The target was a DUF4258 domain-containing protein from Thermodesulfobacteriota.

Target sequence: MSQLEWIKAIEEGAVEWSAHALKTMFERDISREAVTHVIRTGEVIEEYPEDRPFPSTLILGFWQNKPLHAVTAYDTAGGRLYIITAYAPDERHFQPDWKVRRIK

Starting nanobody (VHH), numbered sequentially along the chain: QVQLVESGGGLVQAGGSLRLSCTASGRTDSIFLMAWFRQAPGKEREFLATVMLNFGITYYMDSVKGRFTISRDKGKNTVYLQMDSLKPEDTAVYYCTARALSGGIGEYWGQGTQVTVSS

Computed backbone of the complex, before any changes:
């Protein structure tokens, strides 16, 4: 359901990139192509459906065999995908599967 | 980590105005969403308004739309809730919340500030 809508938004160019996301991606050498690939093909590992104005999600995917997380919000009414940030998950915060948070 | 502190609550006559402030400290550059909730006695918490900091998009529940305005201080870690045309039913504890990136998505809450609107 939601992922098909995200793919459509990417195909139509209805994607908004936060300044924070672009800065983080530049610092960590993560391309826009890598992030859109993760969103199209990745697995939703966390959801926050009560977030307003738009629900937030955390997506795990892989680019060139390296794990990436993308944090997105999707405007269902407007058909627009907002990229909050993207990063490579690390072992301090996630278990080796890159999905399960380590207990604080 | 992120800490949030609300201020500006108090007692006000119906029809009056108050401005609440929420100041964030800690890793504030990781905050991407800030919101206001309230909880009246004997009721569940009620979402009121939000701002997506990176995009400047605001959203209001119908119950406060047109009366309450969420805004932020430029270059500061402070978000405001301007409350106009206050009614006795607006009496509640008001909470500031944030979503921030902390090895994933985190949720943070302030201690709350009391607003009492007398008839």
């Amino acid at each position: 359901m939601s992922q098909l809508e995200w793919i459509k938004a990417i195909e139509e160019g209805a994607v908004e990139w936060s300044a924070h996301a672009l800065k983080t991606m530049f610092e960590r050498d993560i391309s826009r192509e890598a992030v859109t690939h993760v969103i199209r093909t990745g697995e939703v590992i966390e959801e926050y459906p009560e977030d307003r104005p738009f629900p937030s999600t955390l997506i795990l995917g892989f680019w060139q065999n390296k794990p990436l997380h993308a944090v997105t919000a999707y405007d269902t009414a407007g058909g627009r995908l907002y990229i909050i940030t993207a990063y490579a998950p690390d072992e301090r915060h996630f278990q080796p599967d890159w999905k399960v948070r380590r207990i604080k | 980590q992120v800490q949030l502190v609300e201020s500006g609550g108090g007692l006000v006559q119906a029809g009056g105005s108050l401005r609440l402030s929420c100041t964030a400290s800690g890793r504030t550059d990781s905050i991407f969403l800030m919101a206001w909730f309230r909880q009246a006695p004997g009721k569940e918490r009620e979402f009121l308004a939000t701002v997506m900091l990176n995009f400047g998009i605001t959203y209001y529940m119908d119950s406060v739309k047109g009366r309450f305005t969420i805004s932020r201080d430029k270059g500061k870690n402070t978000v405001y809730l301007q409350m106009d045309s206050l009614k006795p039913e607006d009496t509640a504890v008001y909470y500031c919340t944030a979503r921030a990136l902390s090895g994933g998505i985190g949720e943070y809450w302030g201690q709350g500030t009391q607003v009492t609107v007398s008839s």

All structures and binding outcomes described here were predicted by computation, and none was measured.

## Mutant 1: Arg99 to His

With the Arg99 to His edit in CDR3, the binder's predicted hold on the target was much weaker than that of the parent, here the starting design. Arg99 had rested against target Tyr48 and Asp51 and formed a salt bridge with the aspartate. Histidine, shorter and mostly uncharged, kept only a hydrogen bond to Asp51, which was apparently a poor substitute. The edit was discarded.

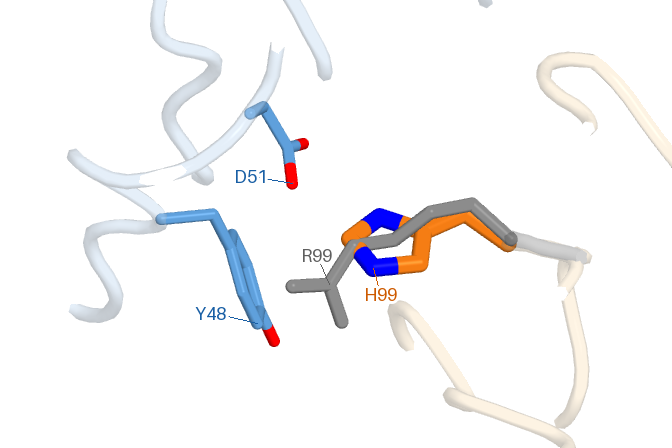
Binder Arg99 to His beside target Tyr48 and Asp51, with the old side chain in gray, the new one in orange and target residues in blue. Here and below, any dashes link polar atoms that lie close in one sampled model; the text follows the consensus of the predictions, so the two can differ.

## Mutant 2: Tyr59 to Phe

The Tyr59 to Phe mutant, edited in CDR2, was predicted to bind about as well as the parent. Both rings lay against target Arg52 and Pro53. The two side chains differ only by a hydroxyl, so that group probably contributed little. The parent was retained.

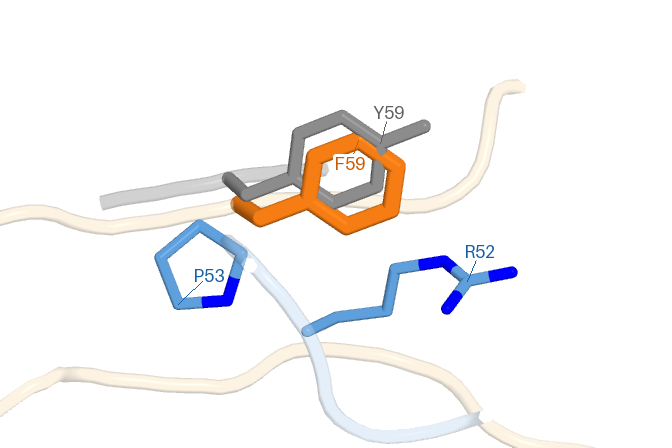
Binder Tyr59 to Phe beside target Arg52 and Pro53.

## Mutant 3: Arg99 to Asn

Arg99 to Asn was classed as affinity-lowering in the prediction. The short, neutral amide made no stable contact with the target, giving up both the Asp51 salt bridge and the packing against Tyr48. In CDR2, binder Phe55 gained a contact with target Ile84, while binder Met52 lost one with target Tyr82. The missing charge pair was the likeliest cause, although the contacts did not explain why asparagine cost less than histidine. Arg99 was kept.

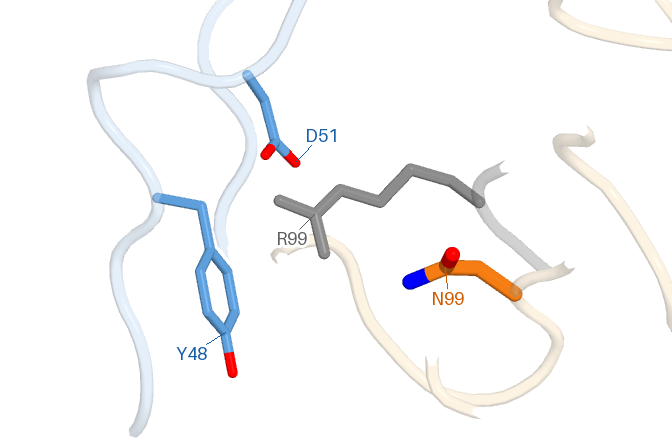
Binder Arg99 to Asn beside target Tyr48 and Asp51.

## Mutant 4: Leu33 to Glu

According to the structural model, Leu33 to Glu in CDR1 greatly decreased binding to the target. Leucine had sat against target Asp51, whereas the mutant could not be placed on the target with confidence, so its contacts were unknown. Glutamate would have brought a second negative charge next to Asp51, making repulsion a plausible explanation. The edit was dropped.

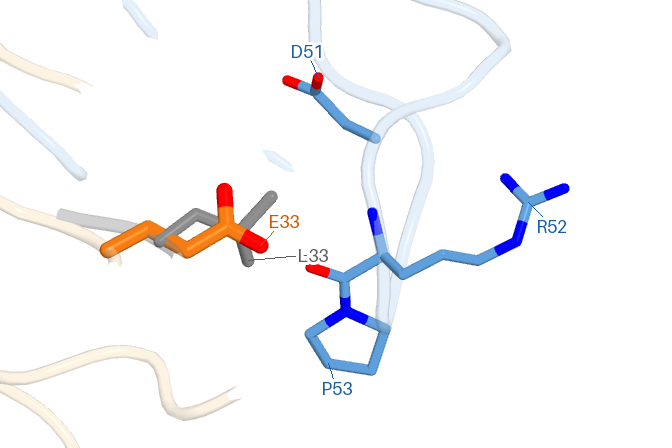
Binder Leu33 to Glu, with target Asp51, Arg52 and Pro53.

## Mutant 5: Arg99 to Ser

For the Arg99 to Ser mutant, the predicted strength of binding shrank. Serine kept none of arginine's contacts with target Tyr48 and Asp51, and the neighbouring part of CDR3 changed partners. Binder Ser102 and Ile105 gained backbone hydrogen bonds to Tyr48 and Asp51, respectively. However, Ile105 lost its packing against target Tyr48 and Val71 and its backbone hydrogen bond to target Arg101. Arg99 may therefore have helped position the loop as well as supplying a charge, and it stayed in the design.

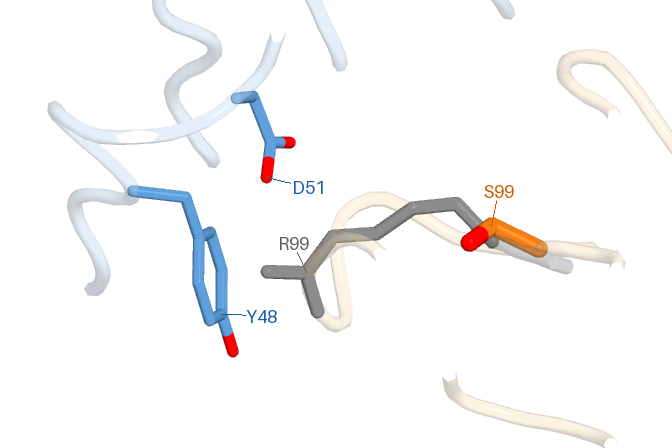
Binder Arg99 to Ser beside target Tyr48 and Asp51.

## Mutant 6: Tyr59 to Gln

In the Tyr59 to Gln mutant, the binder's modelled hold on the target was stronger. Glutamine lay against target Arg52 and Pro53, just as tyrosine had, so the contacts did not account for the gain. A flexible, polar side chain may have suited the surroundings of the charged arginine better than either aromatic ring. This mutant became the parent.

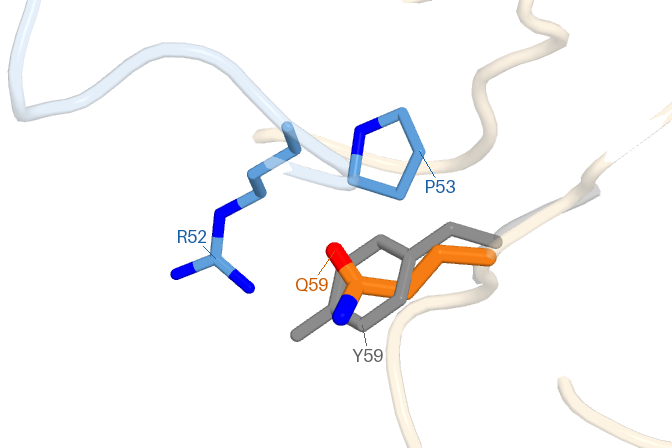
Binder Tyr59 to Gln beside target Arg52 and Pro53.

## Mutant 7: Gly104 to Arg

The Gly104 to Arg mutant, edited in CDR3, was predicted to be a weaker binder than the parent. Glycine had only grazed target Leu58 and Arg101. The new side chain pressed against Arg101, bringing two positive charges close together. Repulsion probably outweighed the added contact, and the loop may also have missed the backbone freedom that glycine allows. Gly104 was kept.

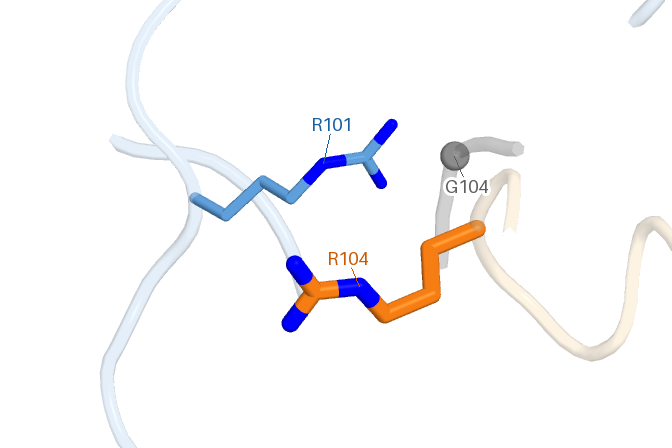
Binder Gly104 to Arg beside target Arg101, with the parent superimposed on the mutant's pose.

## Mutant 8: Gly103 to Tyr

Gly103 to Tyr in CDR3 was classed as roughly affinity-preserving in the prediction. Glycine had made only marginal contact with target Arg101. Tyrosine leaned on target His93 and formed a backbone hydrogen bond to Arg101. The position evidently had room for a large ring, but the extra contacts brought no clear benefit, and the edit was not adopted.

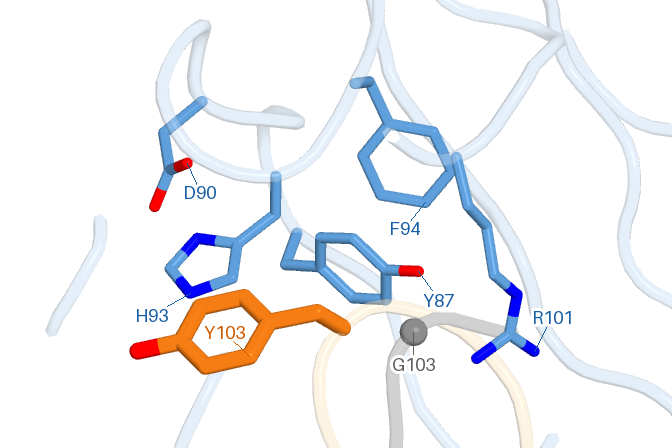
Binder Gly103 to Tyr, with target Tyr87, Asp90, His93, Phe94 and Arg101.

## Mutant 9: Gly103 to Arg

According to the structural model, Gly103 to Arg left binding essentially unaffected. In place of glycine's slight contact with target Arg101, arginine made a backbone hydrogen bond to that residue, and it both packed against and hydrogen-bonded to target His93. Meanwhile, binder Leu33 lost touch with target Asp51. Gains and losses may have cancelled, or none may have mattered much. Although a positive charge was tolerated here, unlike at position 104, the parent was retained.

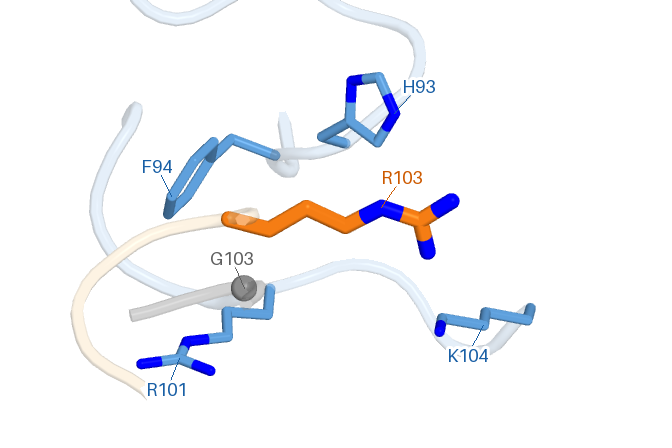
Binder Gly103 to Arg, with target His93, Phe94, Arg101 and Lys104.

## Mutant 10: Thr50 to Arg and Arg99 to Tyr

For the mutant combining Thr50 to Arg in CDR2 with Arg99 to Tyr in CDR3, the predicted strength of binding fell sharply. In the parent, Thr50 had hydrogen-bonded to the backbone of target Arg52 and nestled against Arg52 and Pro53, while Arg99 had engaged target Tyr48 and Asp51. No reliable bound arrangement emerged for the mutant. Arg50 would have put a bulky positive group beside target Arg52, and Tyr99 could not have formed the salt bridge. Either could have been responsible, since neither edit was tested alone. Both were discarded.

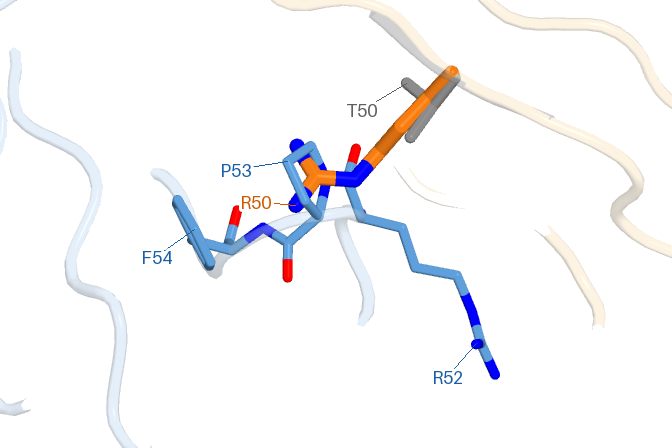
Binder Thr50 to Arg beside target Arg52, Pro53 and Phe54, with the mutant superimposed on the parent's pose.

## Mutant 11: Phe55 to Ile

With Phe55 to Ile in CDR2, the binder's predicted hold on the target was much weaker. The phenyl ring had covered a patch formed by target Glu16, Trp17, Ser18 and Tyr82. The mutant's position on the target was too uncertain for contacts to be assigned. Isoleucine is also hydrophobic, but it is smaller and branched, which suggested that this patch needed the breadth of a flat ring. Phe55 was kept.

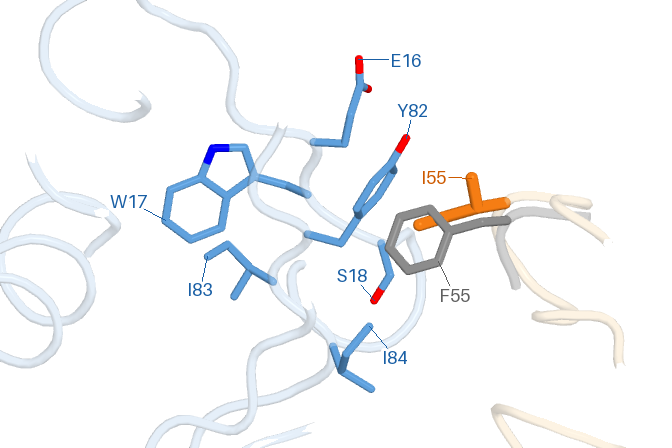
Binder Phe55 to Ile, with target Glu16, Trp17, Ser18, Tyr82, Ile83 and Ile84.

## Mutant 12: Phe32 to Tyr

The Phe32 to Tyr mutant, edited in CDR1, differed little from the parent in predicted binding. Either ring rested on target Ile84, and the added hydroxyl found no hydrogen-bonding partner on the target. Binder Leu33 again lost its contact with target Asp51 without evident cost, suggesting that this pairing of a hydrocarbon with a carboxylate was worth little. The edit was not carried forward.

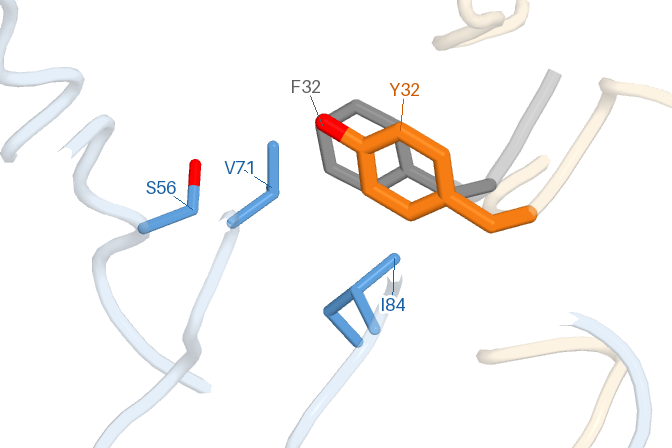
Binder Phe32 to Tyr, with target Ser56, Val71 and Ile84.

## Mutant 13: Leu33 to Arg

Leu33 to Arg was classed as affinity-enhancing in the prediction. Where leucine had merely touched target Asp51, arginine formed a salt bridge with it and a hydrogen bond to the backbone of target Arg52. Binder Asn54 also gained a contact with target His20. Asp51 was now paired with both Arg33 and Arg99 of the binder. Together with the result for glutamate, this pointed to charge complementarity as the main reason for the gain. The mutant became the parent.

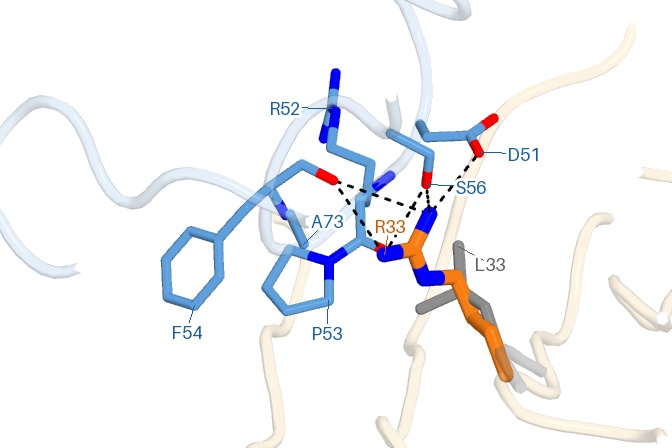
Binder Leu33 to Arg, with target Asp51, Arg52, Pro53, Phe54, Ser56 and Ala73.

## Mutant 14: Leu101 to Ile and Gly103 to Asn

According to the structural model, the paired CDR3 edits Leu101 to Ile and Gly103 to Asn increased binding to the target. Isoleucine kept leucine's contacts with target Val71 and Thr85 and also reached Tyr87. Gly103 had only brushed target Tyr87, His93, Phe94 and Arg101, whereas asparagine hydrogen-bonded to His93 and lay against His93 and Phe94.

Elsewhere, binder Phe32 picked up target Ser56, and binder Ile105 gained a contact with target Thr57 and a backbone hydrogen bond to target Glu46. The loop seemed to sit more snugly, but the benefit could not be assigned to either edit alone. Both were carried into the new parent.

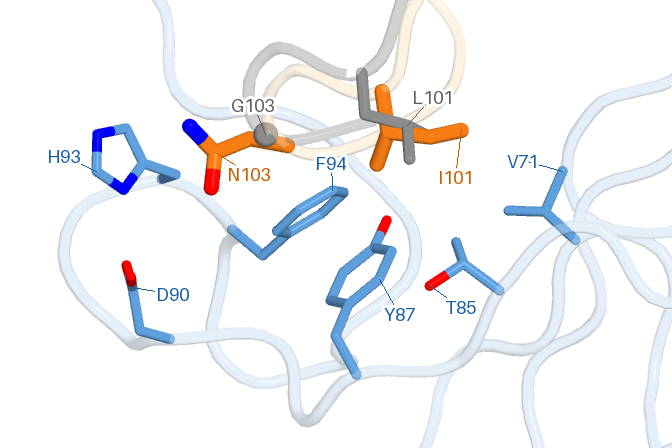
Binder Leu101 to Ile and Gly103 to Asn, with target Val71, Thr85, Tyr87, Asp90, His93 and Phe94.

## Mutant 15: Gly104 to Lys

For the Gly104 to Lys mutant, the computed strength of binding declined. In this parent, Gly104 made a backbone hydrogen bond to target Tyr87. Lysine lost that bond and lay against target Arg101 instead. As with arginine at this position, a long positive side chain was probably a poor neighbour for Arg101, and it may have disturbed the loop's backbone. The edit was dropped.

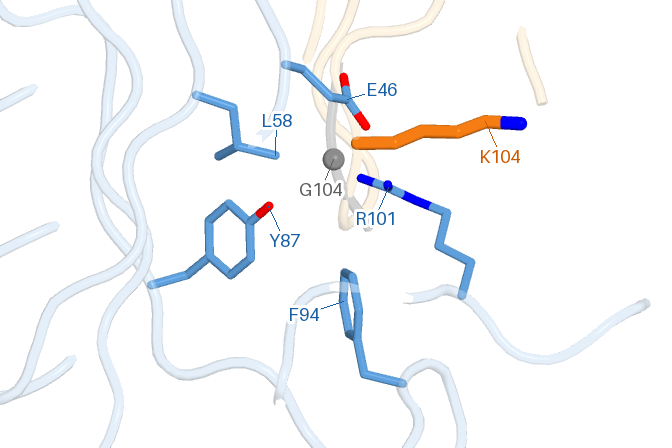
Binder Gly104 to Lys, with target Glu46, Leu58, Tyr87, Phe94 and Arg101.

## Mutant 16: Arg33 to Lys

In the Arg33 to Lys mutant, the binder's predicted hold on the target was about the same. Lysine reproduced both the salt bridge with target Asp51 and the hydrogen bond to the backbone of target Arg52. Binder Phe32 lost its contact with target Ser56, binder Thr50 its hydrogen bond to the Arg52 backbone, and binder Arg99 its packing against Asp51, though not its salt bridge. A positive group able to donate hydrogen bonds thus appeared to matter more than which residue supplied it. The parent was retained.

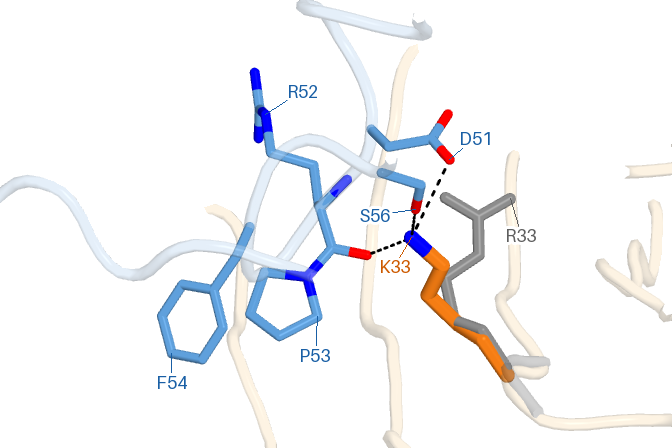
Binder Arg33 to Lys, with target Asp51, Arg52, Pro53, Phe54 and Ser56.

## The final design and the target's preferences

The best design was mutant 14, which carried Leu33 to Arg, Tyr59 to Gln, Leu101 to Ile and Gly103 to Asn. It was predicted to bind far better than the starting nanobody, and its interface was modelled with confidence.

Final sequence: QVQLVESGGGLVQAGGSLRLSCTASGRTDSIFRMAWFRQAPGKEREFLATVMLNFGITQYMDSVKGRFTISRDKGKNTVYLQMDSLKPEDTAVYYCTARAISNGIGEYWGQGTQVTVSS

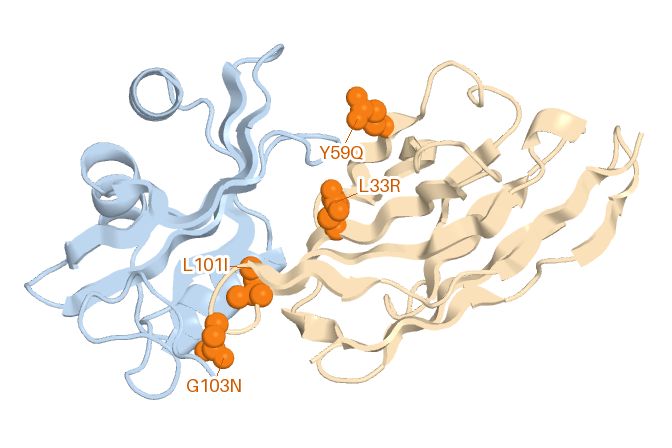
The final complex, with the target in pale blue, the binder in pale orange and the side chains that differ from the start as orange spheres.

The predictions favored positive charge around target Asp51, supplied by arginine or lysine at binder position 33 and by arginine at 99. They also favored phenylalanine at binder position 55, over target Glu16, Trp17, Ser18 and Tyr82. Nearby, binder Met52 and Ile57 covered target Pro53, Phe54 and Tyr82, although neither was varied. Glutamine was preferred to an aromatic ring at binder position 59, beside target Arg52, while position 32 accepted phenylalanine or tyrosine against target Ile84.

In CDR3, the predictions favored Ile101 and Asn103 as a pair, the first against target Val71, Thr85 and Tyr87 and the second against His93 and Phe94. Glycine was preferred at 104, next to the unvaried Ile105, which contributed both packing and backbone hydrogen bonds. The changes to avoid, by these predictions, were an acidic residue at binder position 33, replacement of Arg99, a smaller branched side chain at 55, and a long positive side chain at 104 beside target Arg101.